The target is a SpoIIAA-like protein from Flavobacteriaceae.

Target sequence: MKSTPLATLDIDFATVKIYEHYVISQIKEGIVFEKKHLAKFHEIFETYYTGKPFVSIADRKNDYTIKPNMYMEQKFPSLVGIGVICYSEASYNISLFEQKFFKGNFSAFYSLKECISWAESIITKDNSKQ

Starting binder: DDEKFFKKIKSELKEKIEKAKDEEEKELYELGLEGFESLVENMRKGGGKRSSFREAFRKFIKDILEQ

Co-folded model of the target and the binder:
Amino acid sequence: MKSTPLATLDIDFATVKIYEHYVISQIKEGIVFEKKHLAKFHEIFETYYTGKPFVSIADRKNDYTIKPNMYMEQKFPSLVGIGVICYSEASYNISLFEQKFFKGNFSAFYSLKECISWAESIITKDNSKQ
Amino acid sequence: DDEKFFKKIKSELKEKIEKAKDEEEKELYELGLEGFESLVENMRKGGGKRSSFREAFRKFIKDILEQ
Repeated sequence: MKSTPLATLDIDFATVKIYEHYVISQIKEGIVFEKKHLAKFHEIFETYYTGKPFVSIADRKNDYTIKPNMYMEQKFPSLVGIGVICYSEASYNISLFEQKFFKGNFSAFYSLKECISWAESIITKDNSKQ
Repeated sequence: DDEKFFKKIKSELKEKIEKAKDEEEKELYELGLEGFESLVENMRKGGGKRSSFREAFRKFIKDILEQ
């Protein structure tokens, strides 16, 4: 089912898998996500997605902390959506309030398959607008 | 008492909106209030187990109100 990523990056706080129109990130247990981590993600996005619409997918298998102001700072030009993969009902409910802080498409799912399908639909709609 | 809790948090958020030091802080608390109300609405509609909502409310308070 899943395609092979174009690249897999193992950085100090996350594993990042690059696909043509979406990126899947799994942040390590216990990380407190801050501006330096966002800056690193923006460097990665710049390398692989400049001028290419894409969706950022957060695979929340591990517990880590991200405060909602980080979503208010997610302003990368070609980023057209944020998907979140949740492994508990609590995580899913948390995403409901987090959604309000991102200006754009934001949705939570209980499976990778659903999240990828959604990401692809977002990409298709974005291309139609161009 | 859930309703007392909801009223307390909404009141605290409205006070923070009123006393916000700049537009960015004001927007944070306004979006926080919208997120809180959305979470309360989903709980009232039976959108999940009560314990999952308690954990979500705890995280909301930590992330938004304990800055």

The effect of each edit is inferred from predicted structures, so both structures and outcomes are computed, not measured.

The first variant edits the starting binder with L28F, G32A and F60V. In binder helix 2, L28 rests on target F101 and G32 grazes it, while F60 in helix 3 meets target F97. The predicted effect is positive, and this variant becomes the parent, the design on which further edits are made. F28 keeps target F101 and also reaches target P68, N69 and M72. A32 makes only light contact, and V60 stays on target F97. The ring's wider coverage of a mostly nonpolar patch plausibly helps, though no edit is isolated.

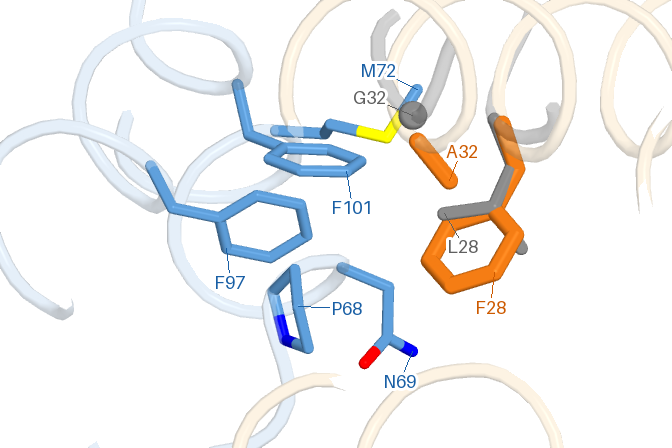
L28F and G32A beside target P68, N69, M72, F97 and F101, with old side chains gray, new ones orange and target residues blue. Here and below, any dashes link polar atoms that lie close in one sampled model; the text counts only contacts that most of the models share.

Next come E18K, S38D and F53L. E18 in helix 1 has no stable target contact, S38 in helix 2 brushes target K100, and F53 in helix 3 lies against target N93. The variant underperforms in silico and is dropped. D38 and binder E34 form salt bridges with target K100, L53 keeps target N93, and K18 stays off the interface. However, binder S52 loses its packing on target E89 and A90, and binder E55 leaves target A90. Loosening helix 3 may cost more than the charge pairs return.

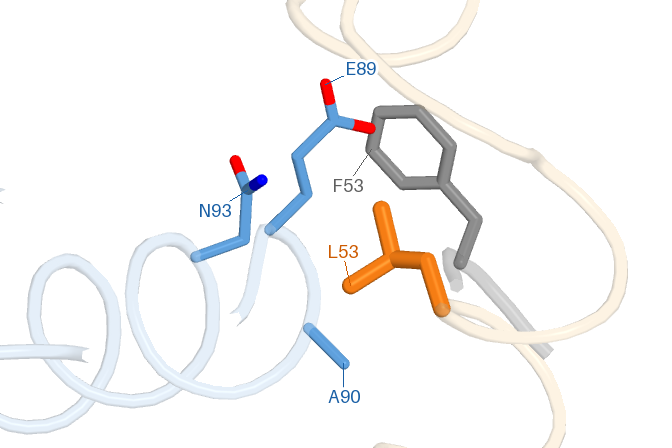
F53L with target E89, A90 and N93.

E15S, N42K and D63L place one edit in each helix. E15 lacks a target partner, N42 skims target N93 and L96, and binder D63 lightly touches target T65, I66 and P68. This variant outperforms the parent in silico and replaces it. K42 hydrogen-bonds to target N93 and leans on target L96, L63 packs against target P68, and binder E34 pairs with target K100. S15 makes no lasting contact. Lysine offers both a polar tip and a nonpolar stem, and leucine suits a proline ring, so either edit could contribute.

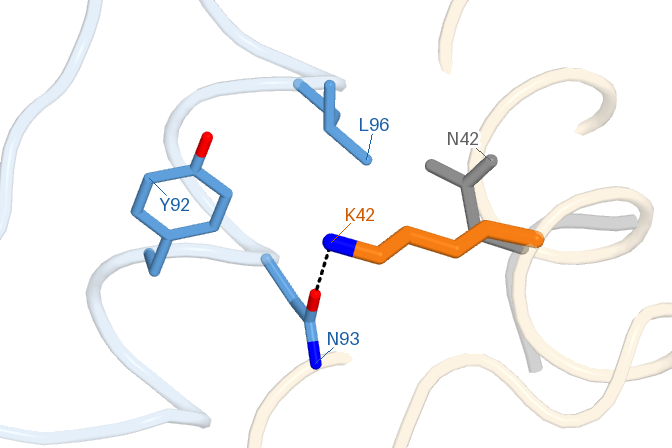
N42K with target Y92, N93 and L96.

The following variant combines L31Q, L39Q and K49R. On helix 2, L31 covers target M72 and F101 and L39 meets target N93, while the backbone of loop residue K49 hydrogen-bonds to target E89. The predicted effect is strongly negative, so the parent stays. Q31 retains only target F101, Q39 shifts to target F97, and R49 has no stable contact. Placing polar amides against aromatic rings probably hurts, as may the lost backbone bond.

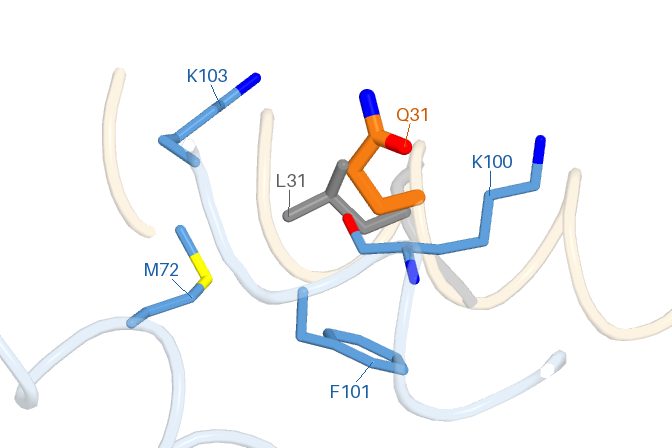
L31Q with target M72, K100, F101 and K103.

With E37K, E55I and Q67N, the residues replaced are E37 in helix 2, which has no steady partner, E55 in helix 3, which rests on target A90, and terminal Q67, which grazes target K67. The variant underperforms by a wide margin in silico and is set aside. I55 leaves the target, N67 brushes target N69, and binder K42 loses target N93 and L96. K37 remains out of contact. These changes do not clearly explain so large a drop.

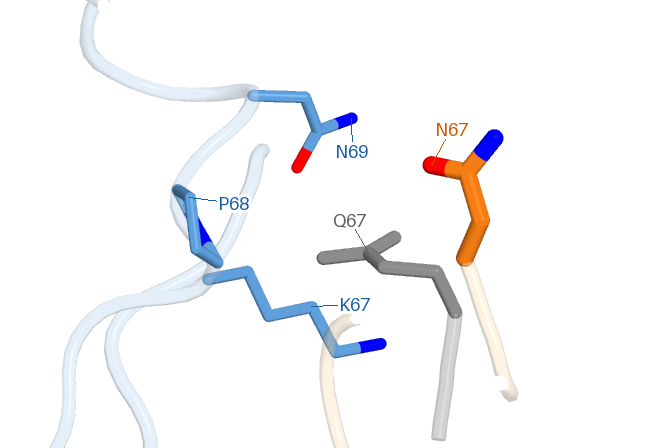
Q67N with target K67, P68 and N69.

F28V, L39N and K42Q all fall in helix 2. In the parent, F28 lies across target P68, N69 and F101, L39 touches target N93, and K42 engages target N93 and L96. Here the predicted effect is large and negative, and the parent is kept. V28 reaches only target M72, N39 and Q42 make glancing contacts, and binder K49 and S52 lose their hydrogen bonds to target E89. Valine seems too small to span the ring's patch, but all three positions lose contact together.

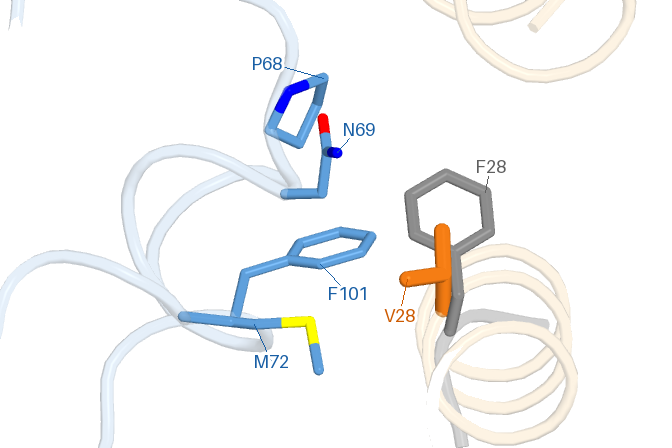
F28V with target P68, N69, M72 and F101.

Another variant carries D1N, F28Y and V60F. Terminal D1 is off the interface, F28 contacts target P68, N69 and F101, and V60 sits on target F97. The predicted effect is neutral, leaving the parent in place. Y28 and F60 keep their predecessors' partners, and N1 finds none. This suggests that position 28 accepts either aromatic ring, and that shrinking position 60 was not the main source of the first gain.

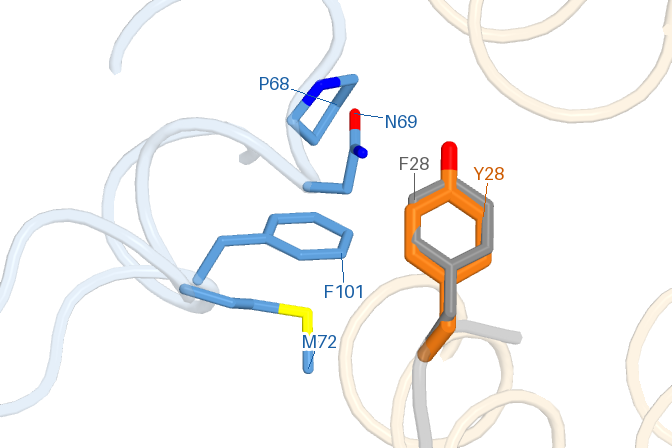
F28Y with target P68, N69, M72 and F101.

F28D, F36D and K42L again alter helix 2. F28 covers target P68, N69 and F101, F36 just reaches target F97, and K42 holds target N93 and L96. In silico the variant underperforms severely and is discarded. It cannot be placed reliably on the target, so its contacts cannot be read. Burying a charge is costly, and replacing two rings with aspartates probably disrupts the nonpolar interface and perhaps the binder's own core.

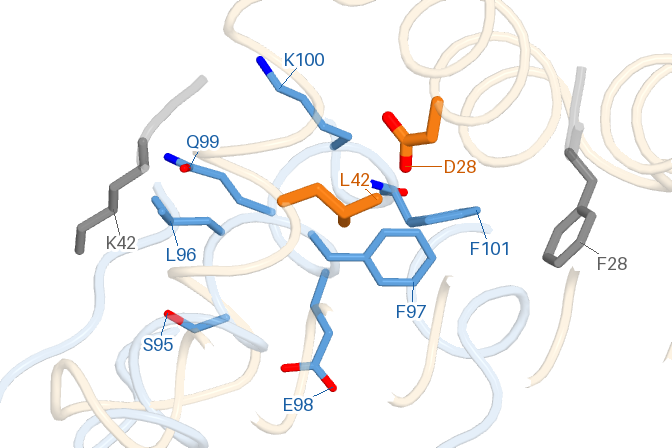
F28D and K42L, laid onto the parent's pose, with target residues S95 through F101.

The next edits are E34K, G46K and S52G. E34 in helix 2 forms a salt bridge with target K100, loop residue G46 has no stable contact, and S52 in helix 3 hydrogen-bonds to target E89 and touches target A90. The predicted effect is sharply negative, and none is kept. No dependable binding arrangement emerges. K34 may repel target K100, while glycine removes a hydroxyl and may destabilize helix 3.

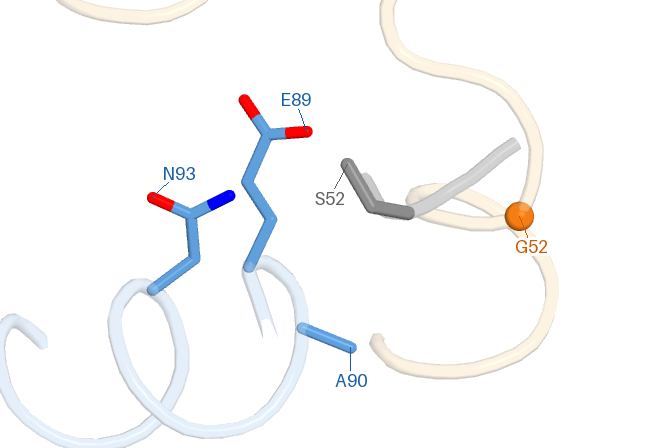
S52G, laid onto the parent's pose, with target E89, A90 and N93.

K42Q, K49H and V60W follow. K42 contacts target N93 and L96, the K49 backbone bonds to target E89, and V60 meets target F97. This variant greatly underperforms in silico, so the parent stands. Q42 loses its contacts and H49 only skims target E89. W60 reaches target F97 and F101, but binder E34 separates from target K100. Tryptophan's bulk may shift the helices, although the losses at 42 and 49 could matter as much.

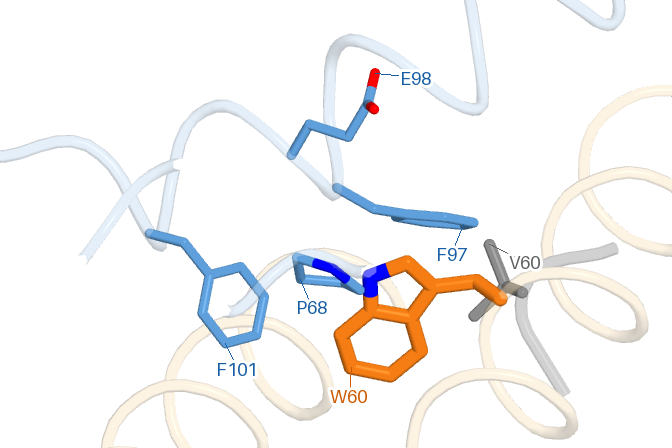
V60W with target P68, F97, E98 and F101.

E27D, A32L and I64T change two positions in helix 2 and one in helix 3. E27 lies against target M72, while A32 and I64 both touch target F97. A strongly negative predicted effect leaves the parent unchanged. The shorter D27 loses its contact, L32 presses on target F97 and F101, and T64 moves to target P68. Lost reach at 27 and crowding at 32 are both plausible causes.

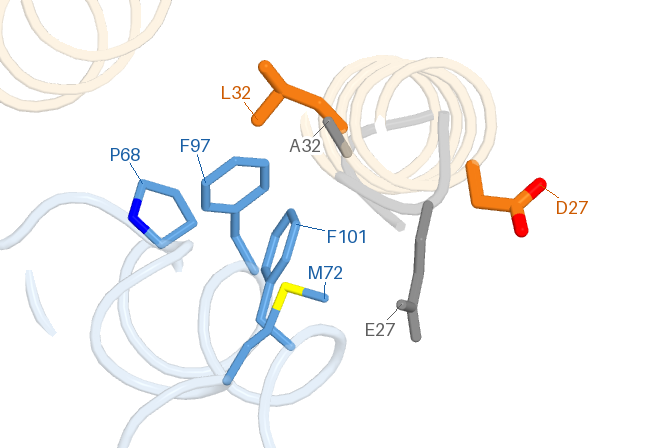
A32L and E27D with target P68, M72, F97 and F101.

In the variant with A32Q, L39P and E55M, the original residues rest on target F97, N93 and A90, respectively. It underperforms heavily in silico and is not carried forward. Its position on the target is too uncertain to assign contacts. Proline lacks the backbone hydrogen that a helix uses for bonding and likely distorts helix 2, and glutamine may be too large for position 32.

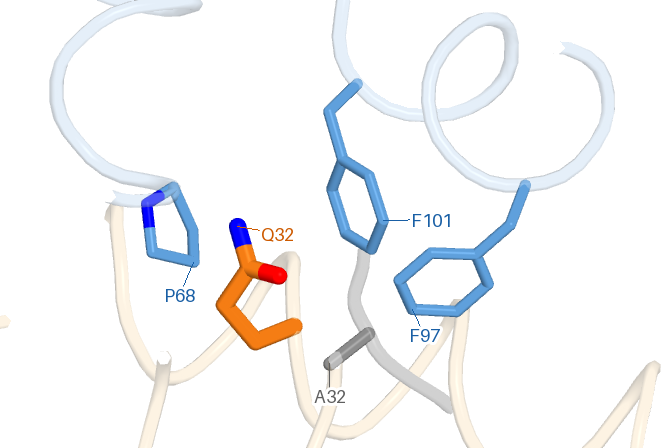
A32Q with target P68, F97 and F101.

E27D returns alongside L31V and S52T. E27 touches target M72, L31 touches target M72 and F101, and S52 engages target E89 and A90. The predicted effect is negative by a large margin, and the parent remains. D27 only grazes target M72, V31 contacts target M72, K100 and F101, and T52 loses the target. Binder E34 also loses its salt bridge to target K100. Each edit preserves chemical class, so length and shape probably matter: valine and threonine branch close to the backbone, which helices tend to disfavor.

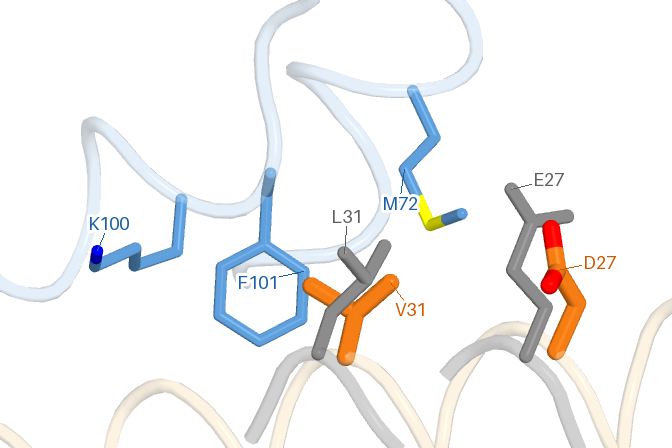
L31V and E27D with target M72, K100 and F101.

The next combination is Y29F, S38D and R50K. Y29 in helix 2 and R50 in helix 3 have no stable target contacts, and S38 brushes target K100. The variant outperforms in silico and becomes the parent. D38 packs against target K100 and forms a salt bridge with it, joining binder E34, while binder L39 gains target F97. F29 and K50 stay off the interface. The added charge pair is the most direct explanation, but S38D also appeared in the underperforming variant with E18K and F53L, so the accompanying edits or the parent must matter.

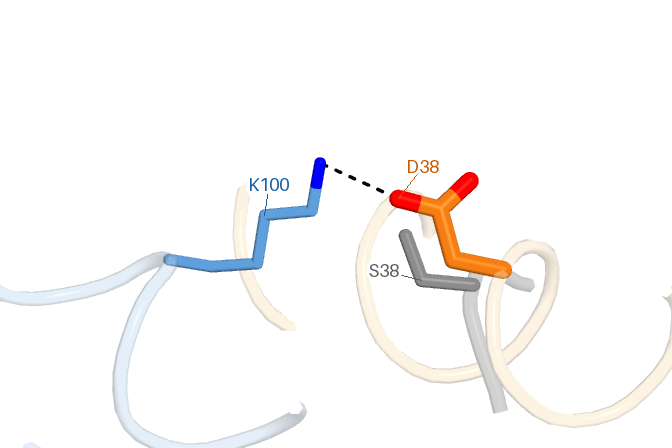
S38D with target K100.

F28L, D38S and V60F each restore a starting residue. In this parent, F28 spans target P68, N69, M72 and F101, D38 pairs with target K100, and V60 touches target I94 and F97. The predicted effect is strongly negative, and the reversions are dropped. L28 keeps only target M72 and F101, F60 keeps target F97, and both salt bridges to target K100 disappear. Since V60F was tolerated earlier, the edits at 28 and 38 are the likelier causes.

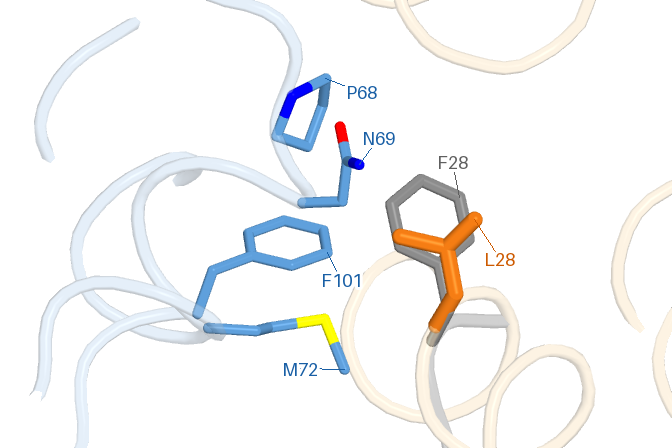
F28L with target P68, N69, M72 and F101.

S51E, E55I and I64T all lie in helix 3. S51 has no steady partner, E55 meets target A90, and I64 meets target F97. The variant performs about as well in silico as the parent, which is retained. I55 and T64 keep those same partners, and E51 gains none. The tolerance of T64 here suggests that E27D or A32L drove the earlier loss involving I64T, although the parent has since changed.

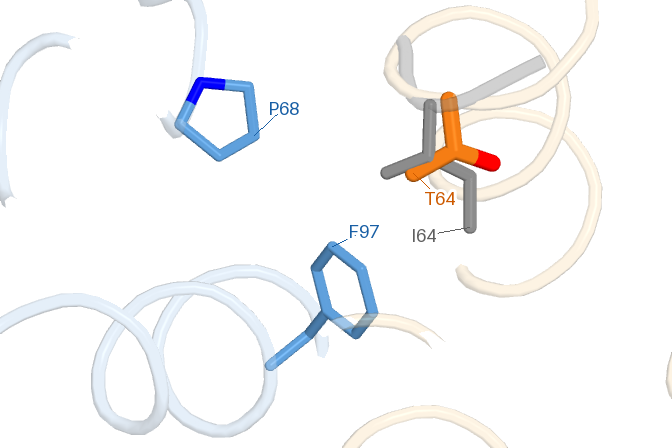
I64T with target P68 and F97.

E55I is then combined with I64V and Q67N. E55 and I64 rest on target A90 and F97, respectively, and Q67 grazes target K67. The prediction is essentially unchanged, and the edits are not adopted. All three new residues preserve their predecessors' contacts. E55I and Q67N previously fared badly alongside E37K, which casts suspicion on that charge reversal, though the different parents prevent a clean comparison.

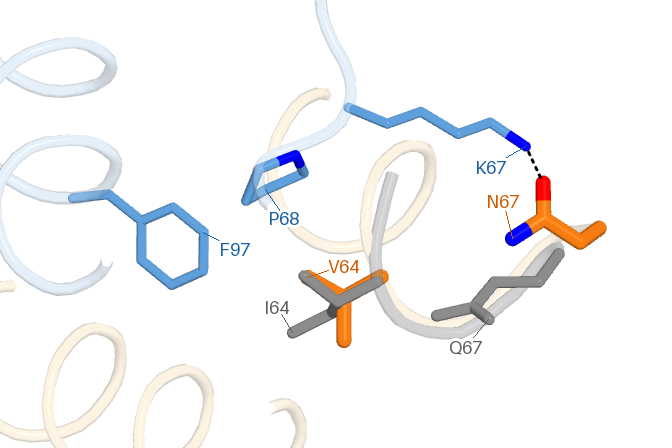
I64V and Q67N with target K67, P68 and F97.

The best design is therefore the parent established by Y29F, S38D and R50K, which also carries L28F, G32A, F60V, E15S, N42K and D63L. It far outperforms the starting binder in silico, and its interface is predicted with confidence.

Final binder: DDEKFFKKIKSELKSKIEKAKDEEEKEFFELALEGFEDLVEKMRKGGGKKSSFREAFRKVIKLILEQ

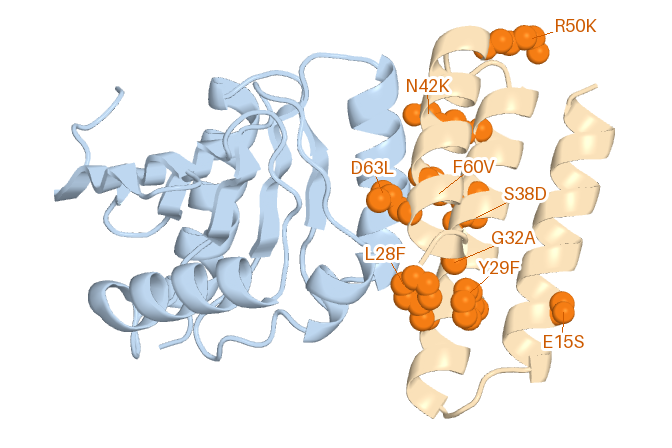
The final complex, with the target pale blue, the binder pale orange and side chains that differ from the start shown as orange spheres.

For this target, the predictions favor two helices covering a nonpolar surface, with polar partners alongside. On binder helix 2, that means an aromatic ring at 28 across target P68, N69, M72 and F101, leucines at 31 and 39 against target F101 and F97, and a small residue at 32. They also favor glutamate at 27 to reach target M72 and K103, acidic residues at 34 and 38 around target K100, and lysine at 42 beside target N93 and L96.

In the loop and helix 3, the favored designs keep the binder's K49 backbone, S52 and F53 against target E89, A90 and N93, with valine or phenylalanine at 60 on target F97 and leucine at 63 by the target loop around K67. Binder positions 51, 55, 64 and 67 appear more forgiving. Because the edits came in groups, individual preferences remain inferences, but the predictions disfavor polar or smaller replacements at 28, 31 and 39, bulk at 32, tryptophan at 60, lysine at 34 or 37, and proline or glycine introduced into the contacting helices.